The surface this binder covers is mostly helical, with exposed hydrophobic side chains bordered by lysines and acidic residues. It belongs to a DUF7674 domain-containing protein from Xanthomonas, and the binder is a 113-residue nanobody. Every structure here, and every gain or loss in binding, is computed rather than measured.

Target sequence: MLSEESKAKIKDFYLVFSMNFPAHKIEESCSYFLPELEGDVPWTLIFSSLGNVVGEEIKSGSFRKRKEIFALIESAMKCGDEGLSTVVATGLLEELYKLAEKDEALMNELLVQLDGESVSYLKGWLEWSGGKWGRTCS

Starting nanobody: EVQLVESGGGVVQPGGSLRLSCVASRIIVSKRVMAWYRQTPGNQRDWLATILSDGSTLYADSVKGRFTVSRDNAKNTVYLQMNSLRPEDTALYYCRDLNGNYWGQGTLVTVSS

The predicted pose of the binder on its target:
């Protein structure tokens, strides 16, 4: 159960993070639009959809805000709010990594950009699931 | 209807300072994610700074250390303190409520020698 403080931090993070992407792509992929939703928002699903937007934009080759978005991710992982860090980790990070397992260029970008707590989380998750850090499917 | 009204723009010499204000109506700024942007002719709006509902702040690298976003909840106002201004800071500056995607009309800042 998410506290009201965690819900506010998750919503704030979503708004700040999503502003780095074209509005129409956010609308298309993240159908659970925040300003109109209250109560039990399915944040993990929304953040998984957000991971798909990130993957698409990085693969396009024209995305210019890579440093900014990965800094936001790492900040959320370090922030001390377990609700926010869990949603970012299980929704956004896991989905983005799964996409990268299917795309060598995206994996190389993640290996360059991810740091600190984000890497620590993913390595632990991969160990649990039987995966190996940095490996792509041929 | 939500209104965001920016003010405090003007002409200033390089190295100078300005403080922009954004007075909001029909929203409570302390419950919103509020941001400052700027726009030069022919370009899209560039994000500068954000103040979150909990009061924490984020800055674009280009203005970090020179610009400070803050708010006065009693006045329902968001501020942008701009120090060490440079000619490239010349732009139309906008306040934005990210929650509702509302924008002000902008206030012009000109930095010229």
């Amino acid at each position: 159960m998410l506290s009201e403080e965690s819900k506010a931090k998750i919503k704030d993070f979503y708004l700040v993070f999503s502003m780095n992407f074209p509005a129409h792509k956010i609308e298309e992929s993240c159908s659970y639009f925040l300003p109109e939703l209250e109560g039990d928002v399915p944040w993990t699903l929304i953040f998984s959809s957000l991971g798909n937007v990130v993957g698409e934009e990085i693969k396009s080759g024209s995305f210019r805000k890579r440093k900014e978005i990965f800094a936001l991710i790492e900040s959320a992982m370090k922030c001390g709010d377990e609700g926010l860090s869990t949603v970012v980790a299980t929704g956004l990070l896991e989905e983005l990594y799964k996409l990268a397992e299917k795309d060598e260029a995206l994996m190389n970008e993640l290996l360059v950009q991810l740091d600190g707590e984000s890497v620590s989380y993913l390595k632990g998750w991969l160990e649990w699931s039987g995966g190996k850090w940095g490996r792509t499917c041929s | 209807e939500v209104q965001l009204v920016e003010s405090g723009g003007g002409v200033v010499q390089p190295g100078g300072s300005l403080r922009l204000s954004c007075v909001a109506s029909r929203i409570i700024v302390s419950k919103r994610v509020m941001a400052w942007y700027r726009q030069t002719p022919g370009n899209q709006r560039d994000w500068l700074a954000t103040i979150l509902s909990d009061g924490s702040t984020l800055y674009a690298d280009s203005v970090k250390g020179r610009f400070t976003v803050s708010r006065d909840n009693a006045k329902n106002t968001v501020y942008l303190q701009m120090n060490s201004l440079r000619p490239e800071d010349t732009a139309l500056y906008y306040c934005r409520d990210l929650n509702g995607n509302y924008w002000g009309q902008g206030t012009l800042v000109t930095v010229s020698s």

Numbering is sequential along each chain, not by an antibody scheme. Each mutant is made from the template, the best nanobody so far.

In the starting CDR2, Ser53 hydrogen-bonds to target Asp12 through both backbone and side chain, and Asp54 forms a salt bridge with target Lys9. What is the likely effect of Ser53Arg+Asp54Ile?

Prediction: Likely a loss in binding, with no reliable placement on the target. Isoleucine cannot keep the salt bridge, and arginine may be too long to replace serine.

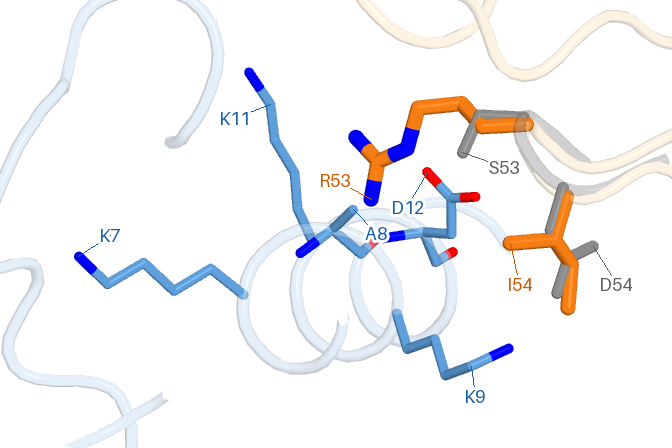
Ser53Arg+Asp54Ile near target Lys9 and Asp12, with old side chains gray, new ones orange and target residues blue. The close-ups each come from a single predicted structure, whose polar contacts are dashed; a bond that most other predictions lack is treated as absent in the text.

Ser53 bonds to target Asp12, while Leu98 in CDR3 rests against target Leu15 and Met19. What is the binding outcome of Ser53Ala+Leu98Tyr?

Prediction: A large reduction, and the binding geometry is uncertain. Alanine lacks serine's hydroxyl, and tyrosine may bring an unwelcome one to a hydrophobic patch.

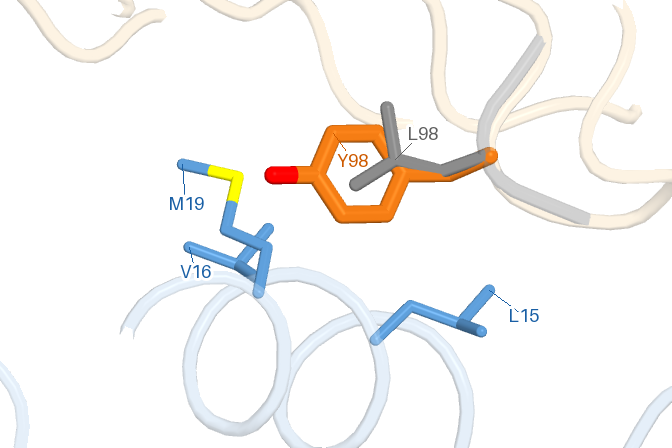
Leu98Tyr beside target Leu15, Val16 and Met19.

The binder's Ser56 and Gly100 have no consistent partners, and Leu98 touches target Leu15 and Met19. What happens to affinity when Ser56Thr+Leu98Phe+Gly100Ser is introduced?

Prediction: Affinity rises sharply, and this mutant becomes the template. Thr56 meets target Lys9, Phe98 spans target Leu15, Val16 and Met19, and Ser100 remains unengaged. Fuller hydrophobic coverage may explain the gain, though no substitution is tested alone.

The nanobody also shifts. Its framework Tyr37 now hydrogen-bonds to target Glu68, and its Asp46 pairs with target Lys67. Binder Trp47, Leu58 and Asn99 lose their packing against target Met19, Val16 and Leu15, respectively.

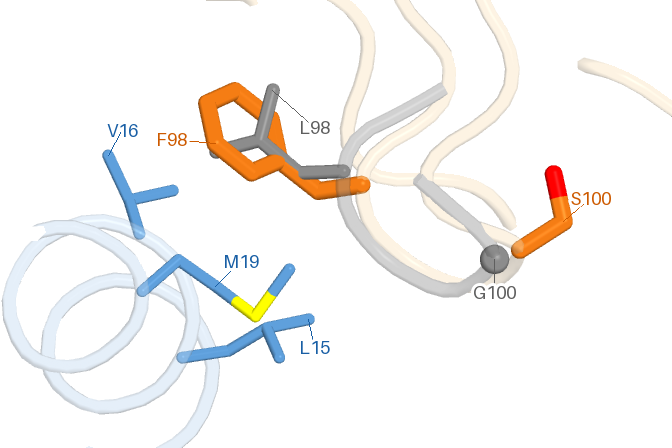
Leu98Phe+Gly100Ser with target Leu15, Val16 and Met19.

In this template, Leu52 lies against target Lys9 and Asp12, Ser53 bonds to that aspartate, and Tyr59 grazes target Ser75. After Leu52Gln+Ser53Tyr+Tyr59Ser, does binding go down?

Prediction: Yes, steeply, and no clear binding mode emerges. A bulky ring at position 53 may crowd the aspartate, while glutamine makes its neighbouring contact more polar.

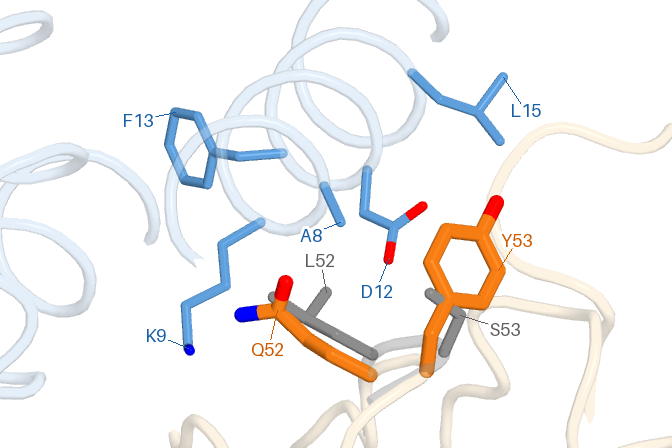
Leu52Gln+Ser53Tyr near target Lys9, Asp12 and Phe13.

Binder Leu52 contacts target Lys9 and Asp12, Tyr59 brushes target Ser75, and Asn101 leans on target Met19. Does Leu52Met+Tyr59Ile+Asn101Ser leave binding unchanged?

Prediction: No, binding drops greatly, leaving no dependable model of the complex. Flexible methionine and shorter serine could loosen the packing, but the contacts do not single out a cause.

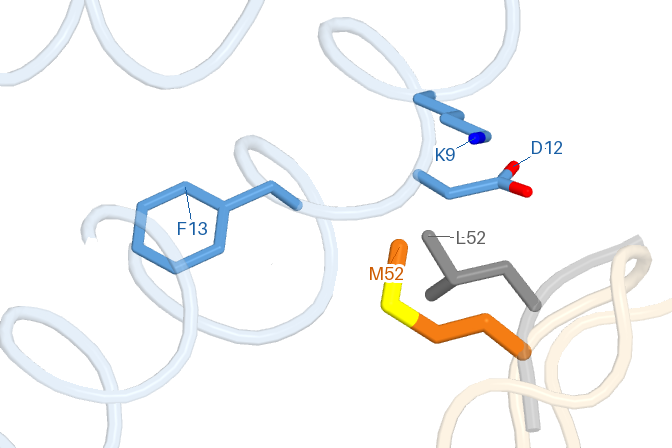
Leu52Met beside target Lys9, Asp12 and Phe13.

Ser53 holds target Asp12, Phe98 covers the target's Leu15, Val16 and Met19 patch, and Ser100 has no regular partner. What is the likely effect of Ser53Thr+Phe98Leu+Ser100Asn?

Prediction: Likely a large loss, with the nanobody's position unresolved. Threonine keeps a hydroxyl, but its methyl group may disturb the hydrogen bonds, and leucine probably covers less of the patch.

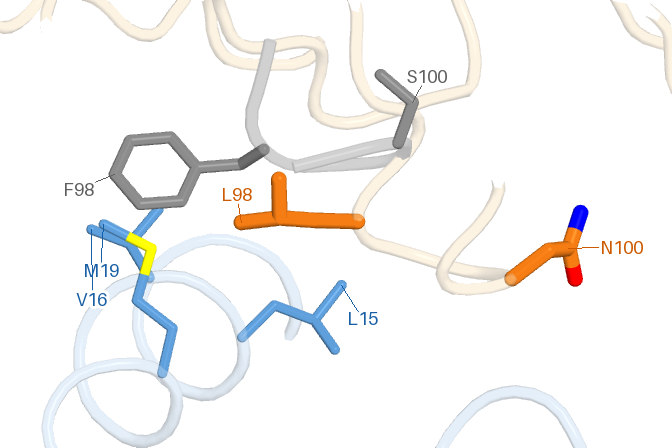
Phe98Leu+Ser100Asn with target Leu15, Val16 and Met19.

Thr56 touches target Lys9, and Phe98 sits on the hydrophobic patch. What is the binding outcome of Thr56Ser+Phe98Leu?

Prediction: A large reduction, without a credible docked structure. This mutant is the starting nanobody plus Gly100Ser, so the earlier gain appears to need Thr56, Phe98 or both.

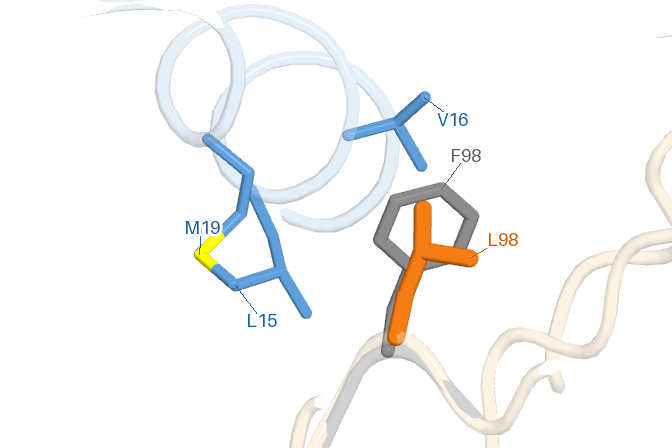
Phe98Leu beside target Leu15, Val16 and Met19.

Binder Asp54 pairs with target Lys9 but lies near the like charge of target Glu5, while Asn99 only skims target Leu15. What happens to affinity with Asp54Ala+Asn99Gln?

Prediction: Affinity falls sharply, and the interface is poorly defined. Losing the salt bridge plausibly costs more than relieving the repulsion saves, although glutamine may contribute.

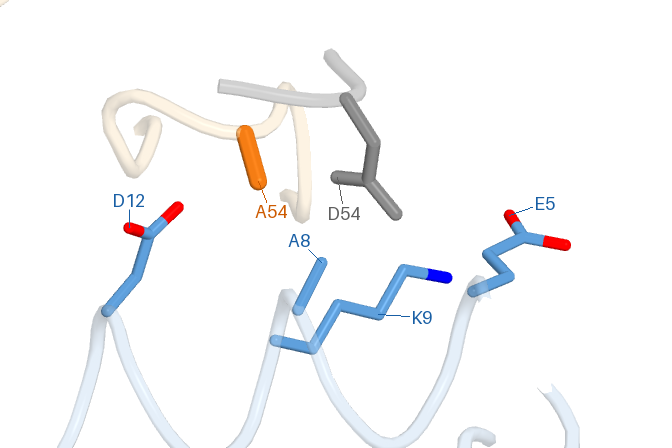
Asp54Ala near target Glu5 and Lys9.

With Ser53 bonded to target Asp12 and Phe98 across the hydrophobic patch, does binding go down after Ser53Asn+Phe98Trp?

Prediction: Yes, by a wide margin, and the mutant cannot be placed with confidence. Both substitutions keep the general chemistry but add bulk, which suggests limited room at one or both sites.

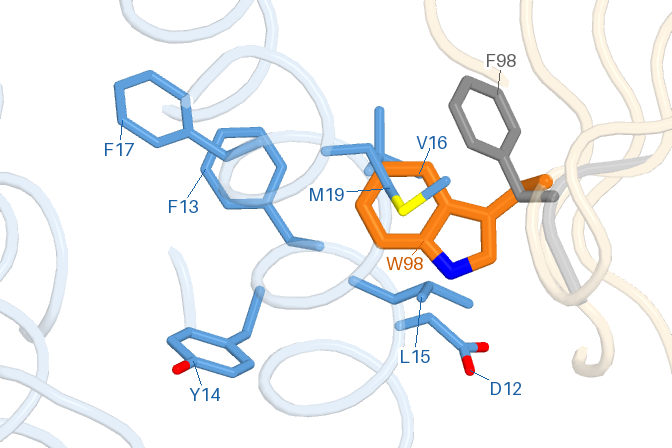
Phe98Trp among target Leu15, Val16 and Met19.

Binder Leu52, Ser53 and Asp54 together grip target Lys9 and Asp12. Does Leu52Phe+Ser53Asp+Asp54Asn leave binding unchanged?

Prediction: No, binding is much weaker, with no settled orientation. The negative charge moves from beside a target lysine to beside a target aspartate, probably trading attraction for repulsion.

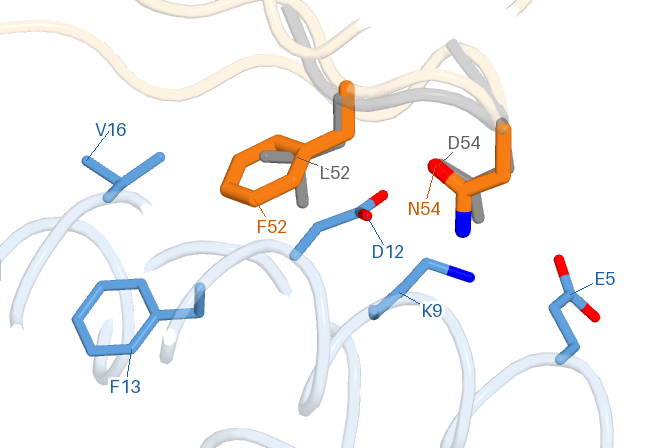
Leu52Phe+Asp54Asn near target Glu5, Lys9 and Asp12.

In CDR3, Arg96 just reaches target Met19, and Phe98 contacts target Leu15, Val16 and Met19. What is the likely effect of Arg96Ile+Phe98Lys?

Prediction: Likely a severe loss, and any new contacts are uncertain. Burying lysine's charge against nonpolar side chains should be costly, and removing the arginine might also alter the loop.

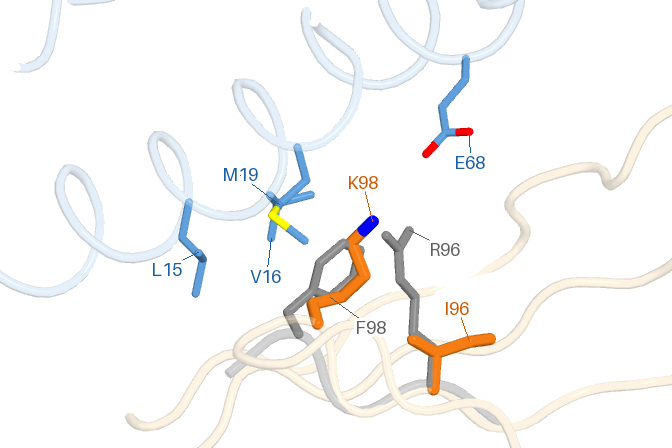
Arg96Ile+Phe98Lys with target Leu15, Val16, Met19 and Glu68.

Thr56 rests on target Lys9, and binder Leu58 lies against target Phe13 and Ser75. What is the binding outcome of Thr56Gln+Leu58Asp?

Prediction: A large reduction, with no convincing fit. Aspartate prefers water and is probably a poor partner for the target's aromatic ring, while glutamine may not reproduce threonine's compact contact.

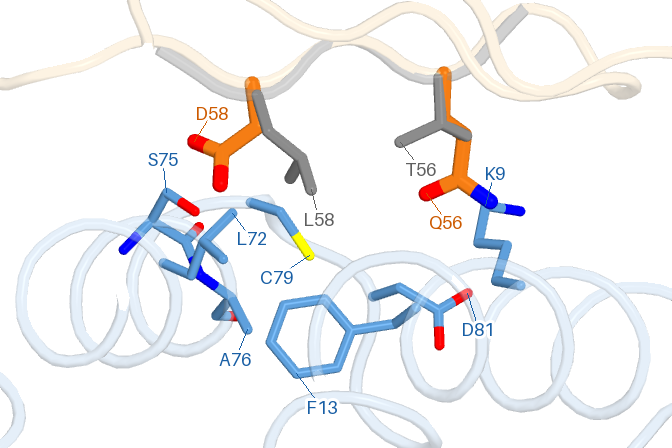
Thr56Gln+Leu58Asp near target Lys9, Phe13 and Ser75.

Binder Thr50 makes only glancing contact with target Val16, which Phe98 covers along with target Leu15 and Met19. What happens to affinity when Thr50Leu+Phe98Met is introduced?

Prediction: Affinity rises, and both substitutions pass into the template. Leu50 presses against target Val16, while Met98 keeps target Val16 and Met19 but gives up Leu15. Binder Val33 also reaches target Val16, and binder Leu58 gains target Cys79. Better enclosure of the valine is a plausible reason, though the two substitutions cannot be credited separately. With Leu50 present, position 98 apparently needs no ring.

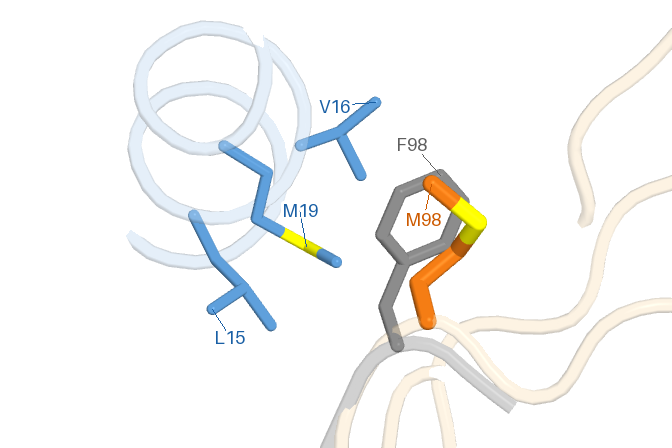
Phe98Met beside target Leu15, Val16 and Met19.

Binder Val29 has no lasting contact, Leu50 meets target Val16, and Met98 touches target Val16 and Met19. After Val29Ser+Leu50Thr+Met98Leu, does binding go down?

Prediction: Yes, heavily, and the bound arrangement is unclear. Threonine probably uncovers part of the target valine. Every return to Leu98 has accompanied a large predicted loss, suggesting that its reach or branched shape fits less well, though other substitutions always came with it.

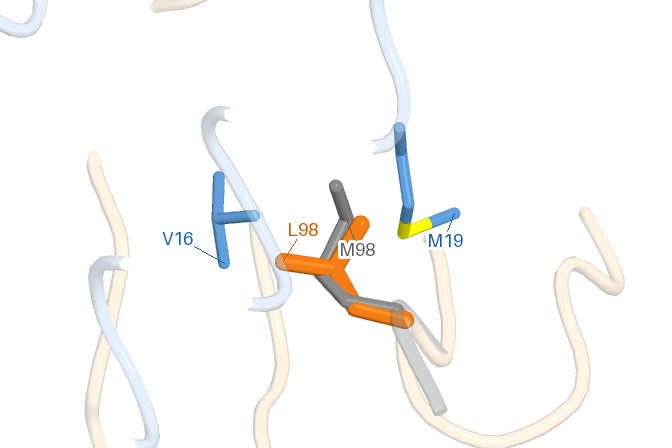
Met98Leu beside target Val16 and Met19.

Val33 in CDR1 touches target Asp12 and Val16, Leu52 contacts target Lys9 and Asp12, and Ser53 bonds to the same aspartate. Does Val33Leu+Leu52Gly+Ser53Arg leave binding unchanged?

Prediction: No, binding falls far, and no trustworthy complex results. Glycine removes a packing side chain, and arginine, despite complementing the aspartate's charge, probably cannot copy serine's close hydrogen bonding.

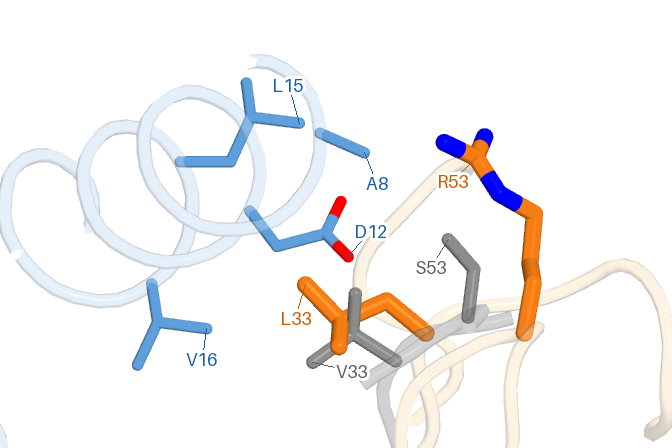
Val33Leu+Ser53Arg near target Asp12, Leu15 and Val16.

The best design overall carries Thr50Leu+Ser56Thr+Leu98Met+Gly100Ser and is predicted to bind far better than the starting nanobody.

Final sequence: EVQLVESGGGVVQPGGSLRLSCVASRIIVSKRVMAWYRQTPGNQRDWLALILSDGTTLYADSVKGRFTVSRDNAKNTVYLQMNSLRPEDTALYYCRDMNSNYWGQGTLVTVSS

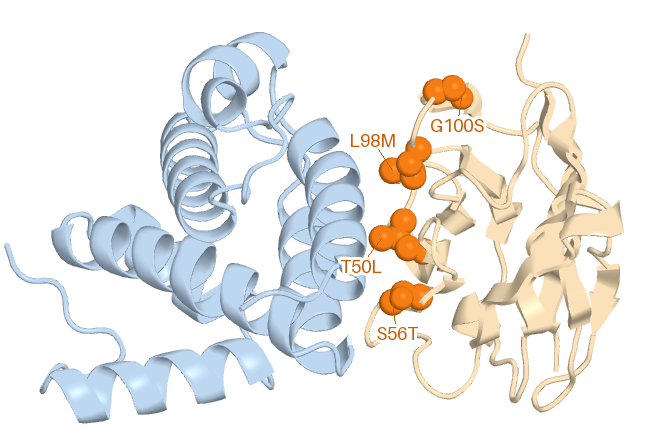
The final complex, with the target pale blue, the binder pale orange and side chains that differ from the start as orange spheres.

The predictions favor a binder that surrounds target Val16 and Met19 with nonpolar side chains: valine at 33, leucine at 50 and methionine at 98, where phenylalanine also serves alongside Thr50. For target Lys9 and Asp12, they favor leucine at 52, a small hydrogen-bonding serine at 53, a negative charge at 54 and threonine at 56. Binder position 58 is best kept hydrophobic against target Phe13, Ser75 and Cys79.

The framework completes the modelled interface. Its Trp47 lies across target Glu68, Ala71, Leu72 and Ser75. Its Tyr37 and Gln44 hydrogen-bond to target Glu68 and the backbone of target Arg64, and its Asp46 and Asp61 pair with target Lys67 and Lys78.

The predictions argue against replacing Ser53, removing the charge at 54, putting a charge at 58 or 98, or using leucine, tyrosine or tryptophan at 98. Because every mutant combines substitutions, each of these cautions is an inference from the overall pattern.